# Editing a nanobody against actin-related protein 5

The target is actin-related protein 5 from asterids, possibly a single domain of it.

Target sequence: MPFISQIQRQSDYHRFPPSVPIVIDNGASYFRIGWAGESEPRIIFRNIVQRPRHKTTGETVTIVGDHDPALLKYFDCTRSGPRSAFDADVVFQFEIMEYILDFAFDRLGADGSEIDHPVLITECPCNPVQSRSKMAELLFETYGVPSVAFGVAAAFSYKYNQKRGICDRNGLAICSGFTTSHVIPTVHIL

Starting nanobody, numbered sequentially along the chain: QVQLQESGGGLVQAGGSLRLSCAASGSADDFANNTWYRQAPGKQREWVATMMDEDEKFYASSVEGRFTLSRDNAKNTVYLQMNSLKPEDTAVYYCNLSEGGLRYWGQGTQVTVSS

The two are predicted to dock like this:
Amino acid sequence: MPFISQIQRQSDYHRFPPSVPIVIDNGASYFRIGWAGESEPRIIFRNIVQRPRHKTTGETVTIVGDHDPALLKYFDCTRSGPRSAFDADVVFQFEIMEYILDFAFDRLGADGSEIDHPVLITECPCNPVQSRSKMAELLFETYGVPSVAFGVAAAFSYKYNQKRGICDRNGLAICSGFTTSHVIPTVHIL
Amino acid sequence: QVQLQESGGGLVQAGGSLRLSCAASGSADDFANNTWYRQAPGKQREWVATMMDEDEKFYASSVEGRFTLSRDNAKNTVYLQMNSLKPEDTAVYYCNLSEGGLRYWGQGTQVTVSS
Repeated sequence: MPFISQIQRQSDYHRFPPSVPIVIDNGASYFRIGWAGESEPRIIFRNIVQRPRHKTTGETVTIVGDHDPALLKYFDCTRSGPRSAFDADVVFQFEIMEYILDFAFDRLGADGSEIDHPVLITECPCNPVQSRSKMAELLFETYGVPSVAFGVAAAFSYKYNQKRGICDRNGLAICSGFTTSHVIPTVHIL
Repeated sequence: QVQLQESGGGLVQAGGSLRLSCAASGSADDFANNTWYRQAPGKQREWVATMMDEDEKFYASSVEGRFTLSRDNAKNTVYLQMNSLKPEDTAVYYCNLSEGGLRYWGQGTQVTVSS
């Protein structure tokens, strides 16, 4: 299924050694994905899915993130507004989350579903164990990731950039936006 | 450099128990994640459970409550305790160790659950 988006697919995915983590800021409003060690995420989009129907054929397509306004000519978007995997700050619809992750890894340049990089992914500080467990199952089962770390975006960005000497004294440039503002000591996977 | 050896598989009746072992040789101490996969004949490999280095454990929903991970660091061995076994659990079980982005696989151990 082609993704209808202005986001260009990255071409350098395979240049990153397997030891370099993929960093995901999975915010309720915005999804950000990139590589550990870089000062900015590679790909940013609204954390939503739409499933409009083609006006003449009735076929449903899946659109991740914002859609091209020209789609209004071909698809009935009035009955199927954007849907989020989130209830407040907690992921609860993992079928939607799977569409989001498929899109994100595809745009990052992965060739298939299997991801051979550690994944660092944000969650709200009070994320229920059940939601974290389901996210872990999705990442391990569907994407085959070698390891996962959960944390808050601000702590990931600051700690990693400080360790590598990349960030300024504030350490918040990567984490600005729609992430949870809580700061919690992160997992040592970095 | 790291080599993994699974053991503890066998034939067991439904409702029974087995304990699988994954012994690592070589150095694989820091931030190593141990994952169990299984594969039944003619099916794709299925994730079973992962133990992370902070004793955080995750289980596939199909095994939650029946399977338990544990670790003996002195023996450099991770265990998968499998209780209340079902015929659907019949598979070759593989141990995977992930360290610094590198993955190491064992040869697998057969688990057969008869009805």

All structures and changes in binding described here are computational predictions, not measurements.

## Round 1: R103N

The starting nanobody is the first reference, the design each variant must beat. Its CDR3 residue R103 forms a salt bridge with target D116, hydrogen-bonds to the backbone of G144 and packs against P146.

Following R103N, this binder is predicted to bind the target much more weakly, and the reference stands. The variant has no reliable pose. Asparagine is short and neutral, so it probably cannot both pair with the acid and reach the neighbouring backbone.

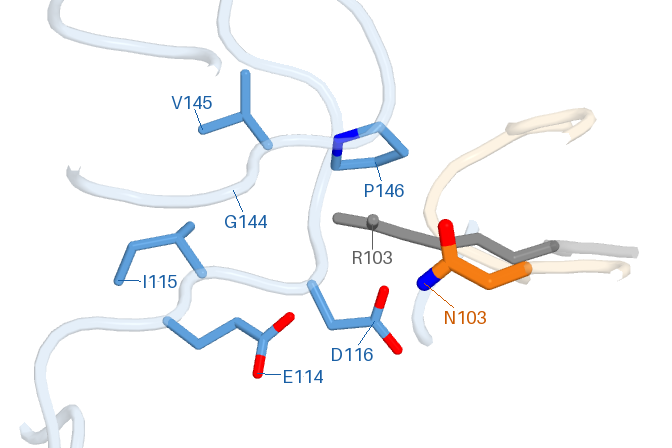
R103N overlaid on the reference pose near target D116, G144 and P146, with the old side chain gray, the new one orange and target residues blue. In every panel, a dashed line is a polar contact in that particular model; the text follows the consensus of the predictions, so the two can differ.

## Round 2: F31Y/T50K/R103G

Binder F31 in CDR1 has no lasting contact, T50 in CDR2 rests against target F140, and R103 holds the loops around target D116.

As a result of F31Y/T50K/R103G, much of the predicted affinity is lost. The model cannot place the variant with confidence, and it is dropped. Losing the arginine could be enough, though a lysine beside the target's aromatic ring may also hurt.

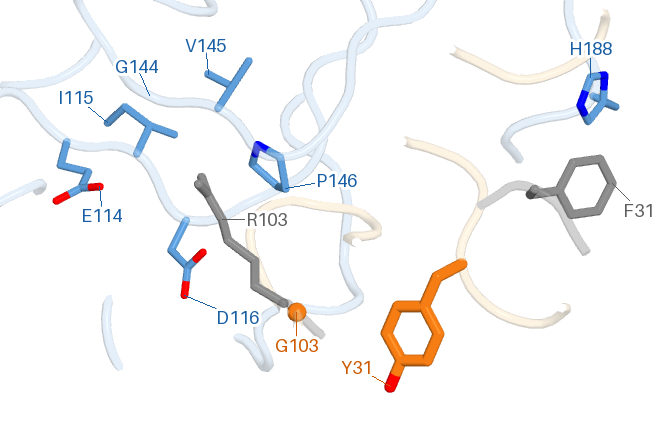
R103G and F31Y overlaid on the reference pose, with target D116, G144, P146 and H188.

## Round 3: M52H/E54N/R103W

In CDR2, M52 grazes target V148 and E54 makes no steady contact. They change together with R103, the partner of target D116.

The model suggests that M52H/E54N/R103W leaves affinity far lower than before, so the reference stays. No dependable pose emerges. Tryptophan offers bulk but no charge, a plausible cause, although the CDR2 replacements may contribute.

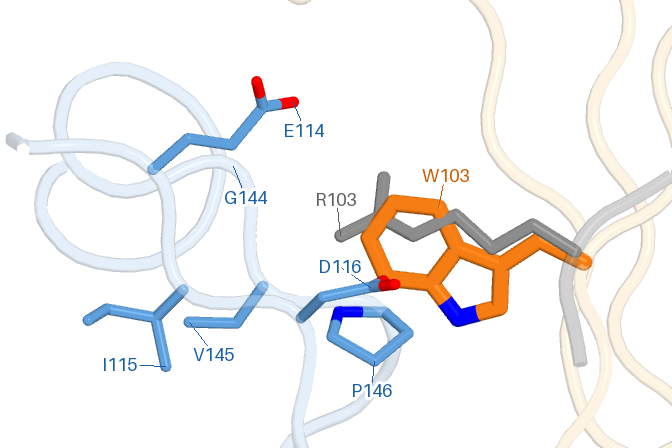
R103W overlaid on the reference pose beside target D116, G144 and P146.

## Round 4: F31I/E54D

Neither F31 in CDR1 nor E54 in CDR2 touches the target consistently.

Following F31I/E54D, the binder is predicted to bind more strongly, and it becomes the reference. The new residues also stay clear of the target. Elsewhere, binder R103 gains a hydrogen bond to the backbone of target I115, while binder F58 and S98 lose their packing on target S133 and P146, respectively. The benefit may be indirect, and neither replacement can be credited alone.

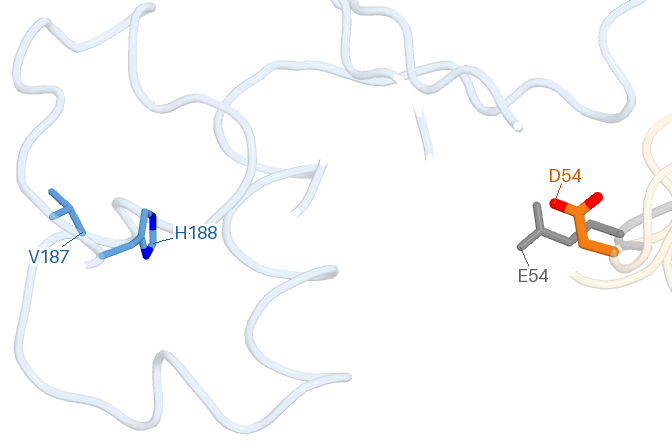
E54D with target V187 and H188.

## Round 5: S98R

In this reference, CDR3 residue S98 only brushes target P146.

As a result of S98R, modelled affinity falls sharply, and the serine is kept. R98 forms salt bridges with target E114 and D116, hydrogen-bonds to the G144 backbone and packs on P146. Binder R103 also pairs with E114, but gives up its hold on I115, G144 and P146. The arginines appear to compete for one site, so attractive new contacts come at the expense of established ones.

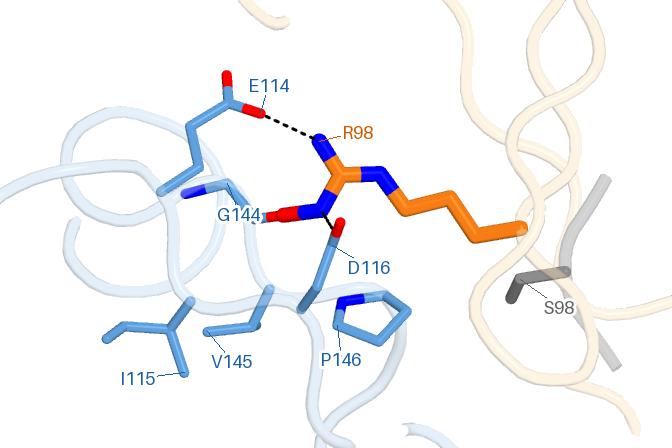
S98R beside target E114, D116, G144 and P146.

## Round 6: F58S/R103Y

F58 in CDR2 packs against target R132, A136, F140 and F150. Binder R103 engages target I115, D116, G144 and P146.

The model suggests that F58S/R103Y leaves affinity far below that of the reference, which is retained. The pose is uncertain. The pair removes both a hydrophobic side chain and a positive charge, and their costs cannot be separated.

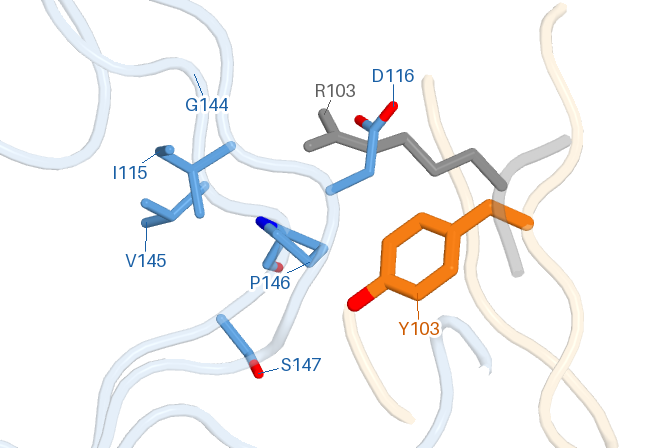
R103Y overlaid on the reference pose near target I115, D116, G144 and P146.

## Round 7: S98D/G101R

Both CDR3 residues make only glancing contact: S98 with target P146, and G101 with target P18, S19 and D116.

Following S98D/G101R, binding is expected to be much weaker, and neither replacement is kept. The variant lacks a trustworthy pose. Aspartate might be repelled by the target's nearby acids, or the loop may need glycine's flexibility.

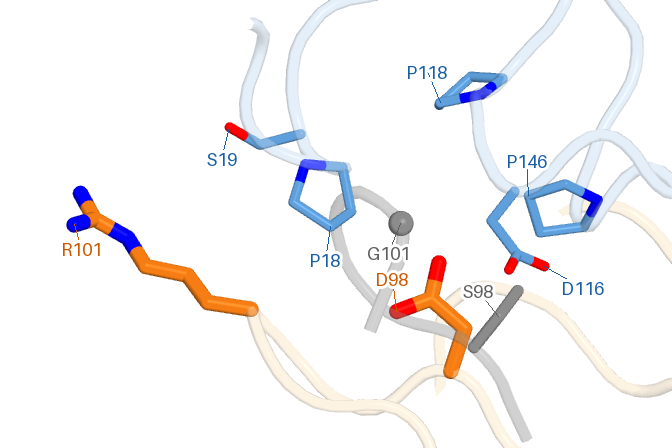
G101R and S98D overlaid on the reference pose, with target P18, S19, D116 and P146.

## Round 8: R103V

Here R103 changes alone. It pairs with target D116, hydrogen-bonds to the I115 and G144 backbone, and lies against P146.

As a result of R103V, predicted affinity drops steeply, so arginine stays. Again the model finds no convincing pose. Polar, aromatic and aliphatic substitutes have all fared badly, suggesting that the site needs arginine's combination of reach, charge and hydrogen-bond donors.

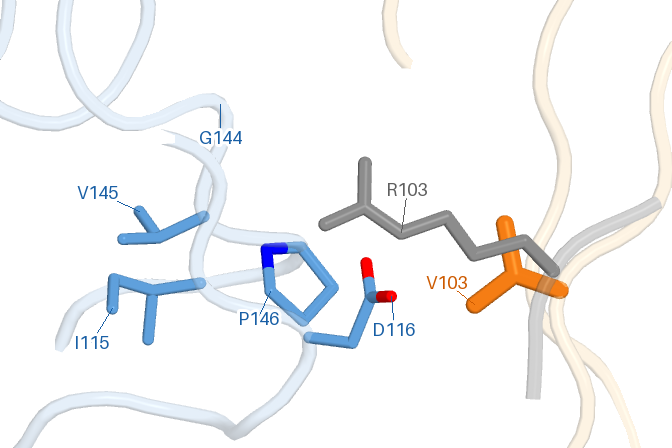
R103V overlaid on the reference pose near target I115, D116, G144 and P146.

## Round 9: S98T

This replacement adds a methyl group to binder S98, which lightly touches target P146.

The model suggests that S98T leaves affinity lower than before, and the reference is unchanged. T98 touches P146 just as lightly. The contacts do not explain the loss, though a branched side chain may fit the loop less well.

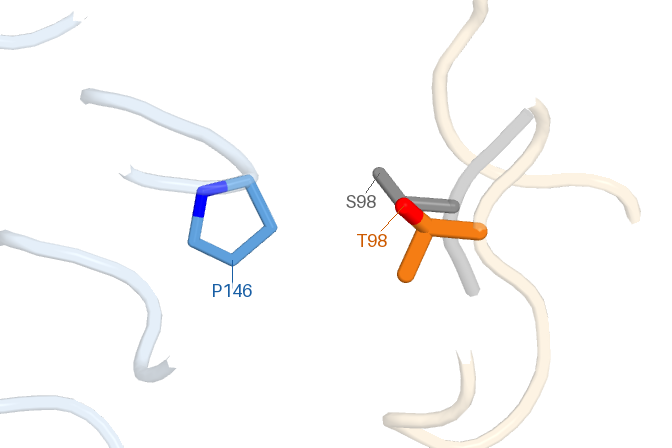
S98T next to target P146.

## Round 10: S98A

This replacement removes the hydroxyl from the same serine beside target P146.

Following S98A, the binder is predicted to bind more weakly, and serine is again retained. A98 packs on P146 and binder N33 settles against target S147, while binder R103 loses its bond to the I115 backbone. Considering all the substitutes so far, position 98 seems to favor a small, unbranched side chain with a hydroxyl.

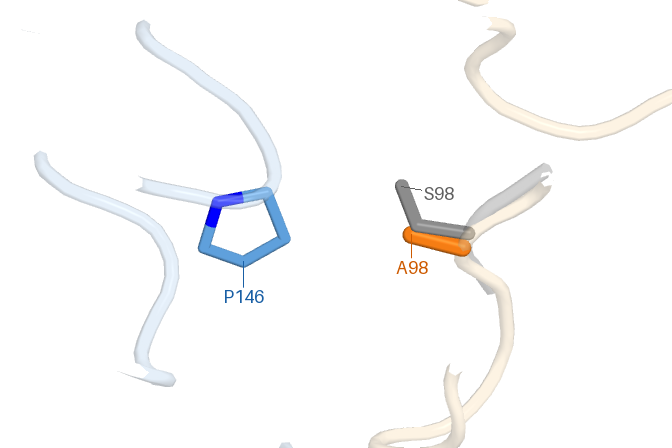
S98A next to target P146.

## Round 11: N33Q

N33 in CDR1 barely reaches target P146 and S147, where a loop runs into a strand.

As a result of N33Q, predicted affinity is gained, and this variant becomes the reference. Q33 packs on S147 and hydrogen-bonds to the backbone of V148. The extra methylene probably brings the amide within reach of the strand.

Other contacts shift too. Binder S61 gains a hydrogen bond to target E137, and binder F58 trades target F140 for S133. Binder M52 leaves target S147, and R103 loses its bond to target I115, which therefore looks dispensable.

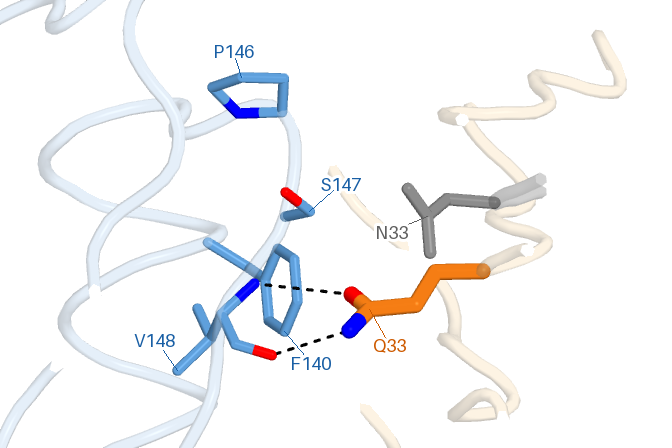
N33Q with target F140, P146, S147 and V148.

## Round 12: Y59T

Y59 in CDR2 makes marginal contact with target E137.

The model suggests that Y59T leaves affinity higher than before, and it is carried forward. T59 has no steady contact in this structure, so the interface offers no clear explanation. Threonine's preference for strands might help support this part of the nanobody.

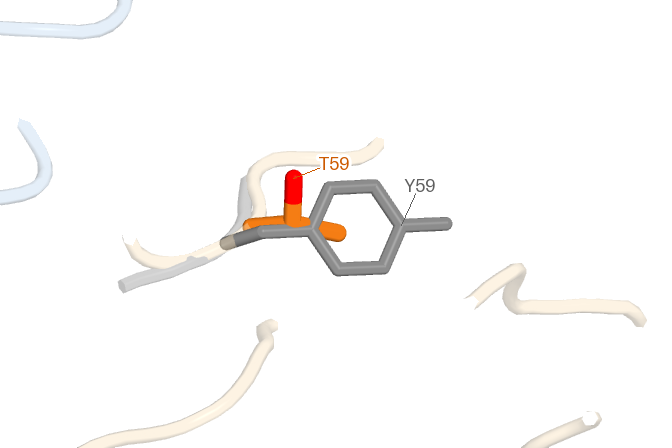
Y59T, with no target residue close enough to be drawn.

## Round 13: D53E/F58Y/G101K

In CDR2, D53 has no lasting contact, while F58 packs on target R132, S133, A136 and F150. G101 in CDR3 skims target P18, S19, P118 and P146.

Following D53E/F58Y/G101K, the binder is expected to bind far more weakly, and the reference stands. E53 grazes target K163, Y58 keeps the helix contacts but loses F150, and K101 packs on S19. Binder S98 stops packing on target P146, and R103 loses its bond to the G144 backbone. Lysine may disturb CDR3, though its effect is not isolated.

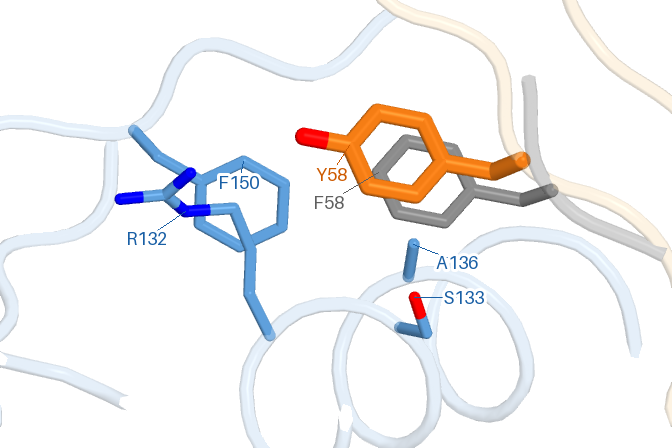
F58Y with target R132, S133, A136 and F150.

## Round 14: A28I/D53S/F58I

A28 in CDR1 and D53 in CDR2 have no steady contacts. Binder F58 lies against the target helix at R132, S133 and A136, and against F150.

As a result of A28I/D53S/F58I, modelled affinity rises, giving a new reference. I28 and S53 remain out of contact, and I58 packs only on R132 and S133. Binder Y37 now packs on target F140, W47 on A136 and M52 on F150, while binder S61 loses its hydrogen bonds to E137. The smaller isoleucine may let its neighbours settle closer, but any of the three replacements could contribute.

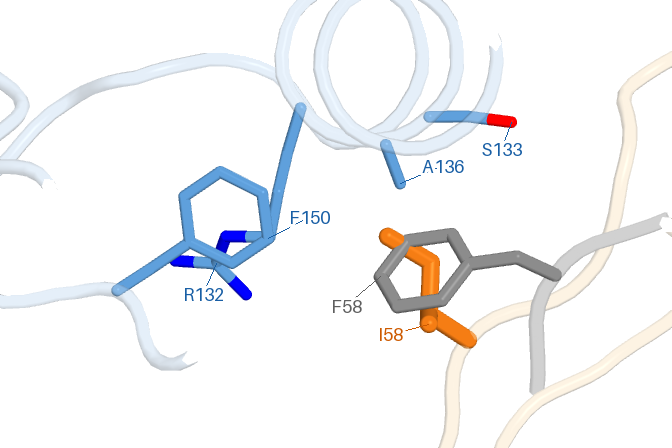
F58I with target R132, S133, A136 and F150.

## Round 15: Q33D/N96S/S98G

Binder Q33 packs on target S147 and bonds to the V148 backbone. In CDR3, N96 brushes target P146, while S98 now packs on that proline and hydrogen-bonds to its backbone.

The model suggests that Q33D/N96S/S98G leaves affinity far lower than before, and the variant is set aside. Its pose cannot be assigned with confidence. Aspartate and glycine lack side-chain donors, so the bonds to the target backbone are probably lost, though no single replacement can be blamed.

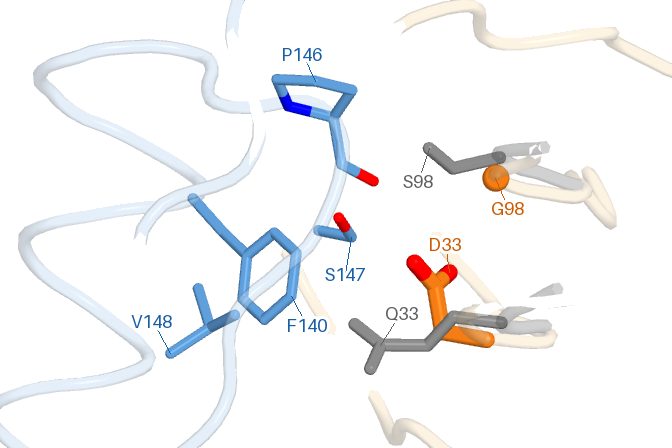
Q33D and S98G overlaid on the reference pose near target F140, P146, S147 and V148.

## The resulting design

The best design is the round 14 reference, carrying A28I/F31I/N33Q/D53S/E54D/F58I/Y59T. It has a confidently modelled interface and is predicted to bind far more strongly than the start.

Its sequence: QVQLQESGGGLVQAGGSLRLSCAASGSIDDIAQNTWYRQAPGKQREWVATMMSDDEKITASSVEGRFTLSRDNAKNTVYLQMNSLKPEDTAVYYCNLSEGGLRYWGQGTQVTVSS

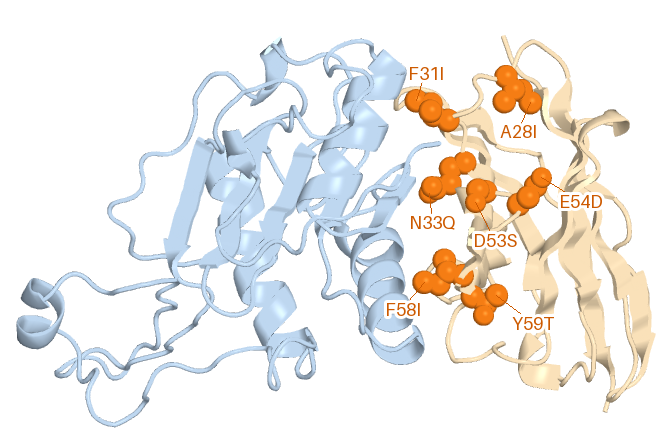
The whole complex, with the target pale blue, the binder pale orange and side chains that differ from the start as orange spheres.

## What this target wants from a binder

The predictions most clearly favor arginine at binder position 103, pairing with target D116 and bonding to the adjacent loop backbone. They also favor serine at 98 against target P146, and glutamine at 33 to reach the V148 backbone.

The target's helix and neighbouring strand suit largely hydrophobic packing. Binder Y37, W47 and T50 gather around target F140, M52 covers V148 and F150, and I58 meets R132 and S133. Position 58 need not be aromatic.

Polar contacts complete the modelled interface, though their importance is untested. Binder D29 and D30 pair with target K163, and the backbones of binder W47, T59 and G100 bond to target E141, S133 and S19, respectively.

The predictions argue against replacing R103 or S98, including adding a competing arginine at 98. More tentatively, they disfavor long basic residues at 101, which appear only in combinations. Positions with little direct contact remain worth exploring, as the predicted gains from F31I/E54D and Y59T suggest.